# Review of a minibinder against a halobacterial Nudix hydrolase

## The starting design

The starting design was a 63-residue, four-helix minibinder directed at a Nudix hydrolase domain-containing protein from Halobacteria. All structures and outcomes here came from computation, and none from experiment.

Target sequence: MTEKSQDATTDTRTDSLTNLETLTDPARFRNHDGVRYEERTETHADADHYRAHSRGMAVVGVTAADSSVLVATHLEEPVALLPNARLEDGEGWLAAAERAVETLTDEPIDVGPPVLIRDLEHRLEGDDTAHTTSHTVIFEAAPEADGATAANLTARTTCNWDADWVHSFPDGCTATPERAAADIRLFLE

Starting binder sequence: MTVEELKDLLYSSQGLFVAYGILAFQKRENKLDKEIIDGDIYDEAEKYIDENPEETIEYLEKR

Predicted complex (target, then binder):
């Protein structure tokens, strides 16, 4: 009899975070309830394409208690993006997500579980097998402070992008690519 | 800035922000064909840099 004394009381949220924090292969979530899993194939002319140099990226939907969402808009072009970061060498997806959020706000943010994973297979032209794979992981998140609202939260400008807490898709951001817009709309009601 | 420095920015952890800025600039200039929803945004941005290096650098440096 080798059961853990607390198996019946284990918090499923804790189990999900533990698995994600140690996760080096997001494909383990392929059949996980509560996580959407999408498979995509991209074809490249050259094996030395940008995606060959990274295991993937993290994207974060940070939603405040008033349903506002942290969104970056470009200072000159009508484009919007969620917080995001490419994985660095040796980095896990959760660490990249935390860094992505820290780029756009000083507010303490609790990064939660993934809600969507994109499994990207990268192939060379004329070759029907993948030469590499990468994953984009989209996390949900929230400010640590209970009851935080757009009026009480801050965000910052970085590079050519300004972040803010918004209640609707930025009206002027009509050049936002569909994938980026769809990601933002996952978190806007 | 040089083309190599611009590509270093594109390859950095902030690279998606760089790529979408270049994409939005391409759309404003009517140089981007159809939607790239299913395309690789980084490959498109790098292609634009390779084809229009001075224009891209000028855009990023003056704004």

Binder helix 2 laid Leu16, Phe17 and Tyr20 across a largely nonpolar target patch that included Met57, Leu81, Asn84 and Trp161. Just before that helix, binder Tyr11 and Ser13 hydrogen-bonded to target Arg86. Binder Arg28 and Tyr59 converged on target Glu77, while helix 3 lay by target His44, His49 and Tyr50.

Each mutant was built on the reference, meaning the best design up to that point. Changes always refer to binder residues, and target residues are marked as such.

## p.Ser12Gln, p.Arg28Lys and p.Tyr59Phe

Loop residue Ser12 grazed target Tyr50 and Arg86. Arg28 in helix 2 formed a salt bridge with target Glu77, and Tyr59 in helix 4 hydrogen-bonded to it. The changes were predicted to weaken binding greatly, and the mutant could not be placed reliably. Phenylalanine lacks the donor hydroxyl and lysine offers fewer hydrogen-bonding options than arginine, so the grip on that glutamate may have suffered.

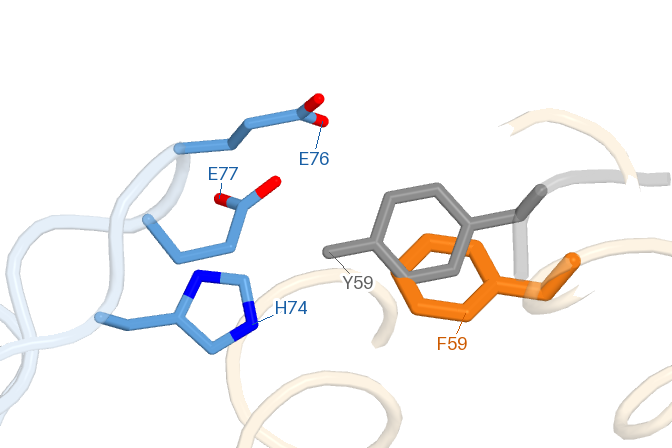
The p.Tyr59Phe change near target His74, Glu76 and Glu77, with the old side chain gray, the new one orange and target residues blue. Only one of the repeated predictions is pictured each time, with dashes for its possible hydrogen bonds; the text follows the consensus of the predictions, so the two can differ.

## p.Phe17Ile and p.Phe25Glu

In helix 2, Phe17 nestled against target Ala72, Leu81, Asn84 and Trp161, whereas Phe25 only brushed target Glu77. Introduced into this binder, the pair was a large predicted setback. No dependable binding mode emerged. Isoleucine probably could not fill the ring's space, and Glu25 may have repelled the target glutamate.

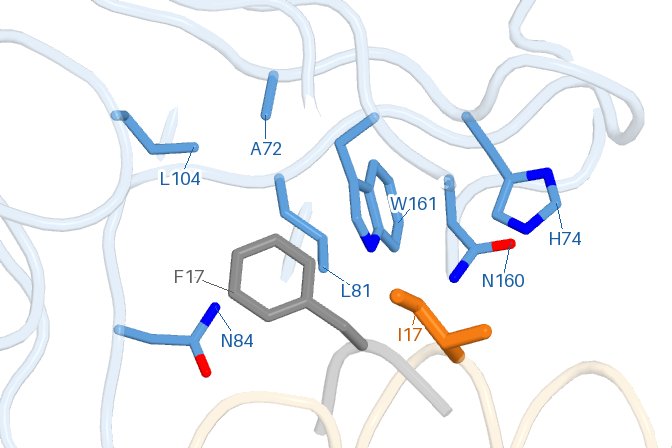
The p.Phe17Ile change among target Ala72, Leu81, Asn84 and Trp161.

## p.Ala24Met and p.Tyr59His

Ala24 in helix 2 sat against target Glu77 and Val79, near the Tyr59 hydrogen bond. After these changes, the binder was expected to hold the target far more loosely than the reference did. Its position was uncertain. Methionine may have crowded a close approach, and histidine may have been too short to reach target Glu77.

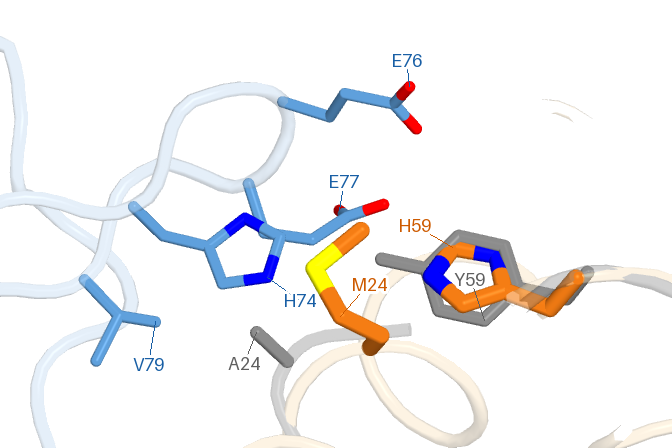
The p.Ala24Met and p.Tyr59His changes, overlaid on the earlier pose, near target Glu77 and Val79.

## p.Ser13Gly, p.Phe25Tyr and p.Asp40Ser

Loop residue Ser13 hydrogen-bonded to target Arg99 and, backbone to backbone, to target Arg86. Phe25 was peripheral. Asp40 in helix 3 touched target His44 and paired with target Arg51, despite the like charge of target Glu42 nearby. Next to the reference, this mutant was predicted to bind worse.

Gly13 and Ser40 kept only glancing contacts, and Tyr25 added nothing. A new salt bridge from Lys62 to target Glu76 apparently did not offset the lost polar bonds, and glycine may also have loosened the loop.

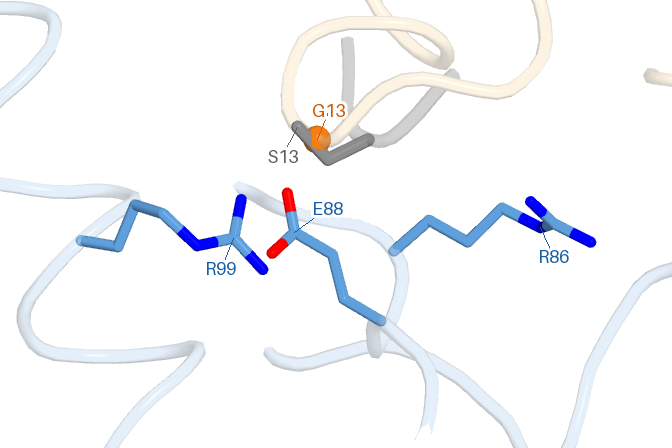
The p.Ser13Gly change beside target Arg86, Glu88 and Arg99.

## p.Leu16Phe, p.Asp40Thr and p.Asp43Ile

Leu16 in helix 2 rested on target Met57 and Asn84. In helix 3, Asp40 paired with target Arg51, while Asp43 hydrogen-bonded to target His44 and touched target His49. The changes weakened predicted binding, and no trustworthy pose was found. Removing both carboxylates from a polar surface was a plausible cause, as was a poorly fitting ring at position 16.

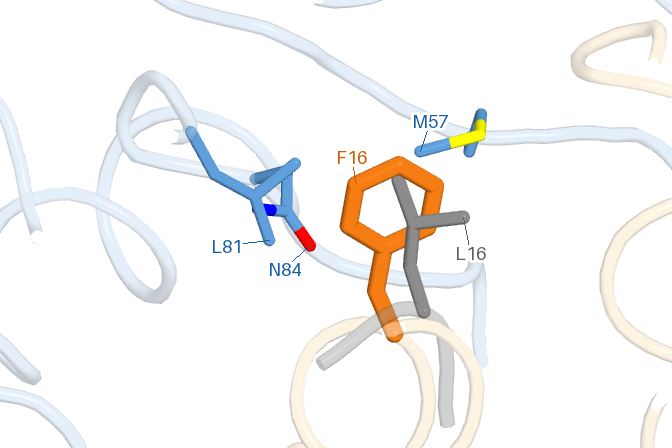
The p.Leu16Phe change beside target Met57, Leu81 and Asn84.

## p.Leu10Phe, p.Tyr11His and p.Glu35Tyr

In helix 1, Leu10 skimmed target Tyr50, while Tyr11 leaned on it and bonded through its backbone to target Arg86. Loop residue Glu35 had no lasting target contact. In the model, the combination was a major setback for binding. Its placement was unresolved, leaving the cause unclear, though the smaller histidine may have covered target Tyr50 less well.

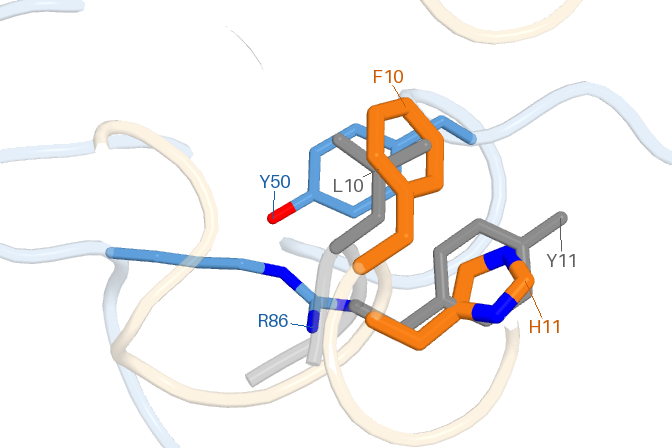
The p.Tyr11His and p.Leu10Phe changes, overlaid on the earlier pose, near target Tyr50 and Arg86.

## p.Phe17Leu, p.Phe25His and p.Arg28Asn

Along helix 2, Phe17 lay between target Leu81 and Trp161, Phe25 grazed target Glu77, and Arg28 paired with that glutamate. With these changes, the computed hold on the target was much looser than the reference's. The mutant found no convincing position. Leucine, like isoleucine, may have been a poor substitute for a flat ring, and neutral asparagine could not form the salt bridge.

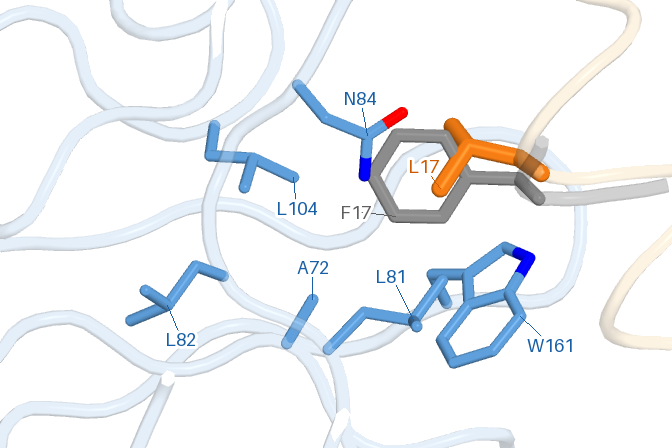
The p.Phe17Leu change among target Ala72, Leu81, Asn84 and Trp161.

## p.Gly21Ala and p.Tyr42Phe

Gly21 in helix 2 lightly touched target His74, Glu77 and Trp161, and Tyr42 in helix 3 lay against target Tyr50. Compared with the reference, the mutant was predicted to bind far better, and it became the new reference.

Ala21 added a faint contact with target Cys159, and Phe42 stayed on target Tyr50. Ser13 gained a hydrogen bond to the backbone of target Arg86, and Gln14 reached target Arg156 and Thr157. The small local differences hardly explained the gain. Alanine may have steadied the helix, or losing the hydroxyl may have made the ring cheaper to bury.

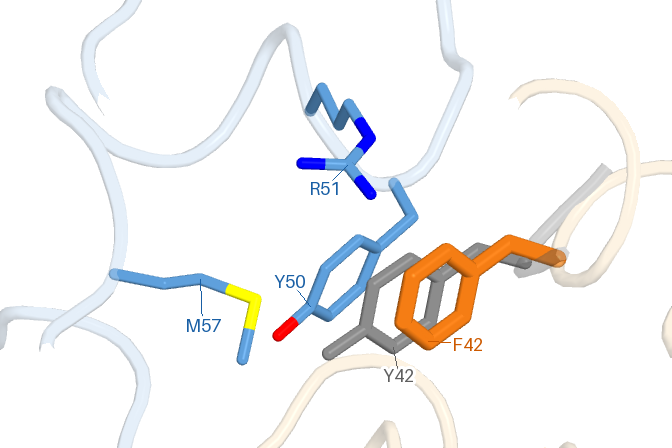
The p.Tyr42Phe change near target Tyr50, Arg51 and Met57.

## p.Ser13Ala and p.Phe25Arg

Ser13 tied its loop to target Arg86 and Arg99, while Phe25 remained at the edge by target Glu77. The changes were predicted to weaken binding sharply, and the complex could not be modelled with confidence. Alanine, like glycine, lacks serine's hydroxyl, which suggested a role for that group, although both mutants also altered Phe25.

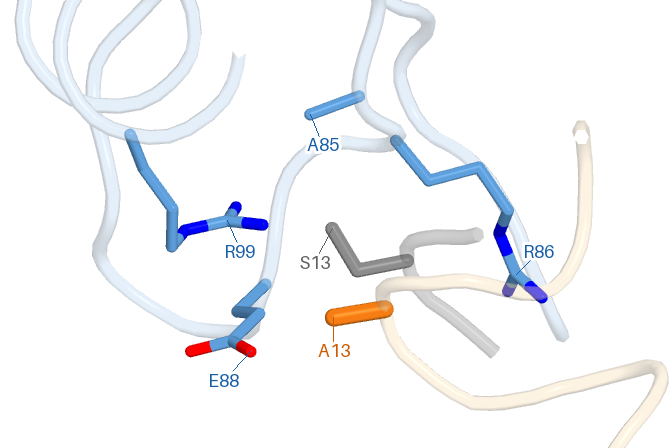
The p.Ser13Ala change beside target Arg86, Glu88 and Arg99.

## p.Tyr20His and p.Arg28Leu

In helix 2, Tyr20 covered target Leu81, Trp161, Pro177 and Ala180, and Arg28 paired with target Glu77. Together the changes were a severe setback for predicted binding. No credible arrangement emerged. Histidine was probably too polar for that patch, and leucine left the target carboxylate without its countercharge.

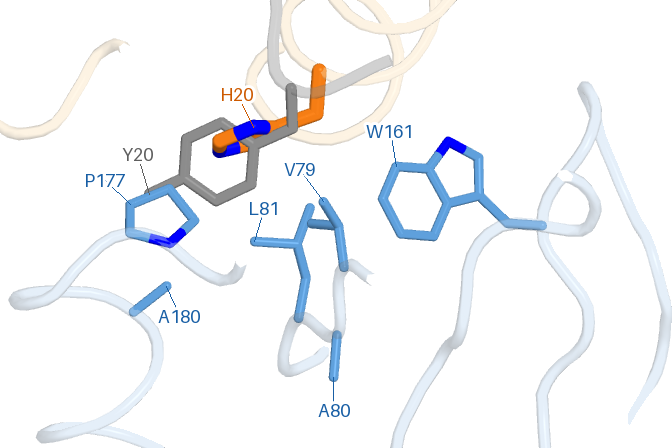
The p.Tyr20His change among target Leu81, Trp161, Pro177 and Ala180.

## p.Ala21Val and p.Gly39His

Ala21 in helix 2 sat lightly by target His74 and Trp161, and Gly39 in helix 3 skimmed target Glu42. After the changes, the binder was expected to grip more loosely than the reference.

Val21 and His39 both pressed more firmly on those neighbors, but Gln14 lost its contacts with target Arg156, Thr157 and Thr158. The added bulk may have nudged the binder out of place.

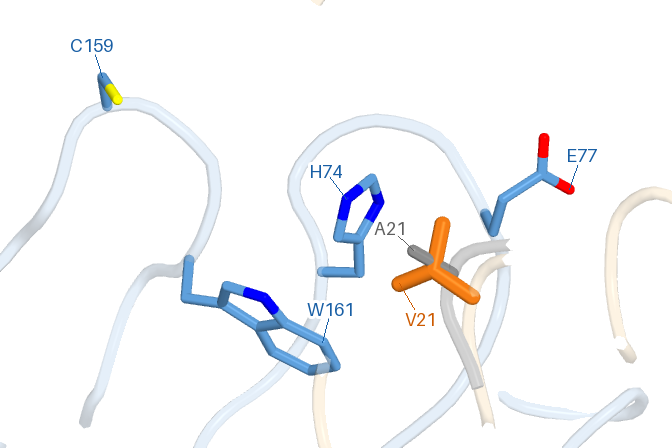
The p.Ala21Val change near target His74, Glu77, Cys159 and Trp161.

## p.Leu16Arg, p.Tyr20Met and p.Arg63Gln

Leu16 lay on target Met57, Leu81 and Asn84, and Tyr20 on the adjoining nonpolar patch. The terminal Arg63 by then only grazed target Glu76. Set against the reference, this mutant was computed to bind better, and it was carried forward.

Arg16 kept leucine's partners, presumably using the nonpolar stem of its side chain. Met20 exchanged target Ala180 for Val79, and Gln63 hydrogen-bonded to target Asn160. Gln14 shifted from target residues 156 to 158 onto target Thr103. The flexible methionine or the new hydrogen bond could have helped, but neither was tested alone.

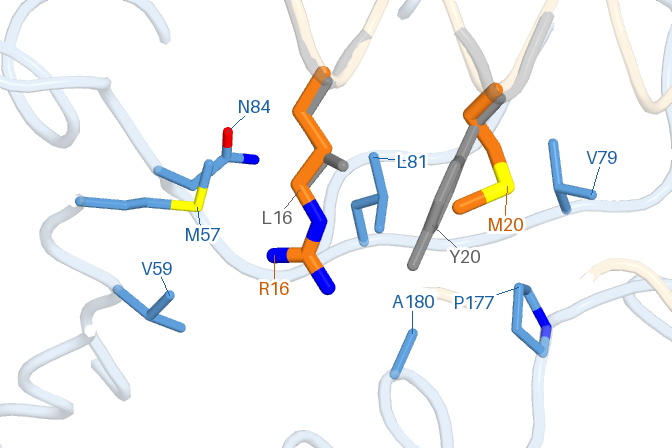
The p.Tyr20Met and p.Leu16Arg changes near target Met57, Val79, Leu81, Asn84 and Pro177.

## p.Phe25Ile, p.Asp38Asn and p.Gln63Arg

Phe25 brushed target Glu77, and Gln63 bonded to target Asn160. Asp38 in helix 3 lay against target Arg179 and hydrogen-bonded to the backbone of target Ala180. The changes weakened predicted binding substantially.

Ile25 lost steady contact, Asn38 stayed on target Arg179 without the backbone bond, and Arg63 merely grazed target Asn160. The missing hydrogen bonds, and the loss of negative charge beside an arginine, probably outweighed a new bond from Lys27 to the backbone of target Ala175.

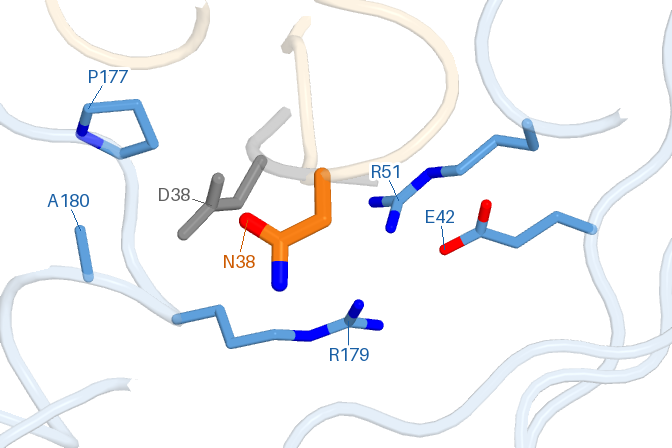
The p.Asp38Asn change near target Pro177, Arg179 and Ala180.

## p.Arg16Ile and p.Lys27Trp

In helix 2, Arg16 stretched over target Met57, Leu81 and Asn84, while Lys27 made slight contact with target Ala175. Introduced into the reference, the pair was a predicted setback.

Ile16 kept the same partners and Trp27 settled on target Ala175. However, Gln14, Ile36 and Asp38 came away from target Thr103, Pro177 and Arg179, respectively. Either the branched isoleucine or the bulky tryptophan may have shifted the binder.

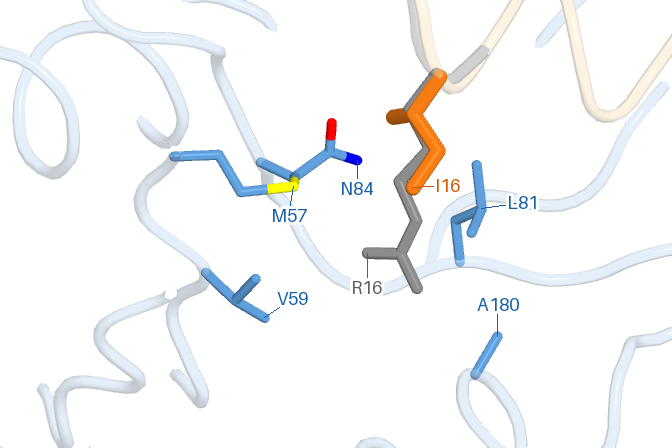
The p.Arg16Ile change beside target Met57, Leu81 and Asn84.

## p.Phe17Tyr and p.Met20Leu

Phe17 contacted target Ala72, Leu81, Asn84 and Trp161, with a backbone hydrogen bond to the last. Met20 lay on target Val79, Leu81, Trp161 and Pro177. After these changes, the binder was predicted to hold on more tightly, and the mutant became the reference.

Tyr17 gave up the target Ala72 contact and the bond to target Trp161, but hydrogen-bonded to both the backbone and side chain of target Asn84. Leu20 kept methionine's partners. Keeping the ring while adding a satisfied hydroxyl probably helped, as leucine's lower flexibility may have, even though Asp43 lost target His49.

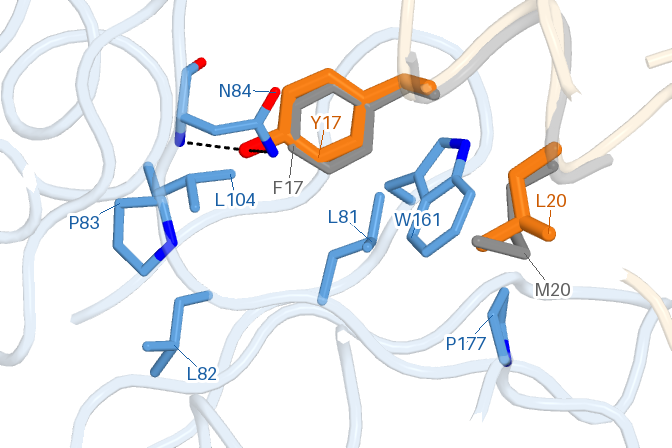
The p.Phe17Tyr and p.Met20Leu changes near target Leu81, Asn84, Trp161 and Pro177.

## p.Ala21His and p.Tyr59His

Ala21 now sat snugly against target His74, and Tyr59 still hydrogen-bonded to target Glu77. Next to the reference, the mutant was expected to bind far worse. Its pose remained undetermined. Histidine was probably too bulky at position 21, too short at position 59, or both.

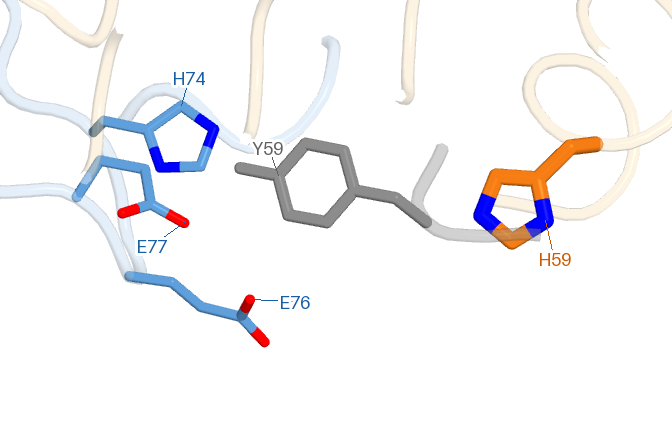
The p.Tyr59His change, overlaid on the earlier pose, near target His74, Glu76 and Glu77.

## p.Gln14Leu and p.Ile36Leu

These loop residues differed in reach: Gln14 skimmed target Thr103 and Cys159, and Ile36 rested on target Pro177. The changes were predicted to weaken binding. Both leucines kept those contacts and Asp43 regained target His49, so the contacts did not account for the decline.

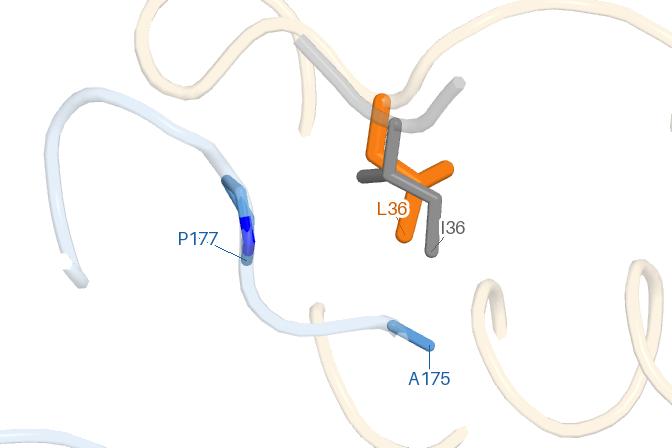
The p.Ile36Leu change near target Ala175 and Pro177.

## The final design

The best design overall carried p.Leu16Arg, p.Phe17Tyr, p.Tyr20Leu, p.Gly21Ala, p.Tyr42Phe and p.Arg63Gln. It was predicted to bind far better than the start, with a confidently modelled interface.

Final binder sequence: MTVEELKDLLYSSQGRYVALAILAFQKRENKLDKEIIDGDIFDEAEKYIDENPEETIEYLEKQ

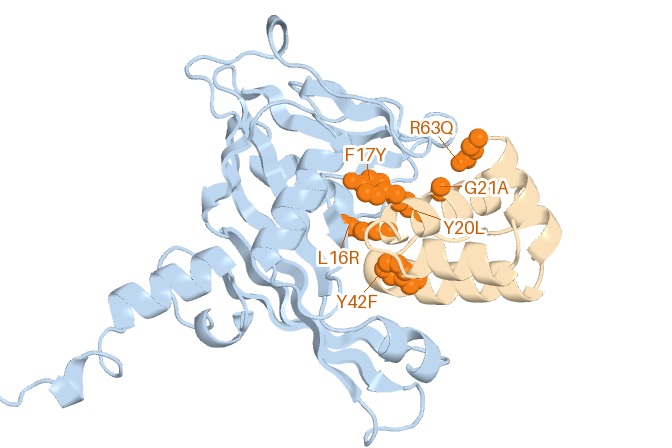
The whole final complex, with the target pale blue, the binder pale orange and side chains that differ from the start as orange spheres.

## What this target wants

Every mutant combined changes, so preferences at single positions remained inferences. The predictions favored helix 2 as the center of the interface: a long side chain such as arginine at 16 over target Met57, tyrosine at 17 bonding to target Asn84, and leucine or methionine at 20 on target Val79, Leu81, Trp161 and Pro177. Alanine suited the close approaches at 21 and 24.

Around that center, the predictions favored Ser13 by target Arg86, aromatic rings at 11 and 42, Asp38 by target Arg179, Asp43 by target His44 and Gln63 by target Asn160. Arg28 and Tyr59 appeared best left on target Glu77, since every mutant altering either fared far worse.

They argued against aliphatic residues at 17, histidine at 20, extra bulk at 21 or 24, and removing the serine hydroxyl at 13. Every mutant replacing Phe25 also fared worse, so that residue deserved caution despite its slight contact with the target.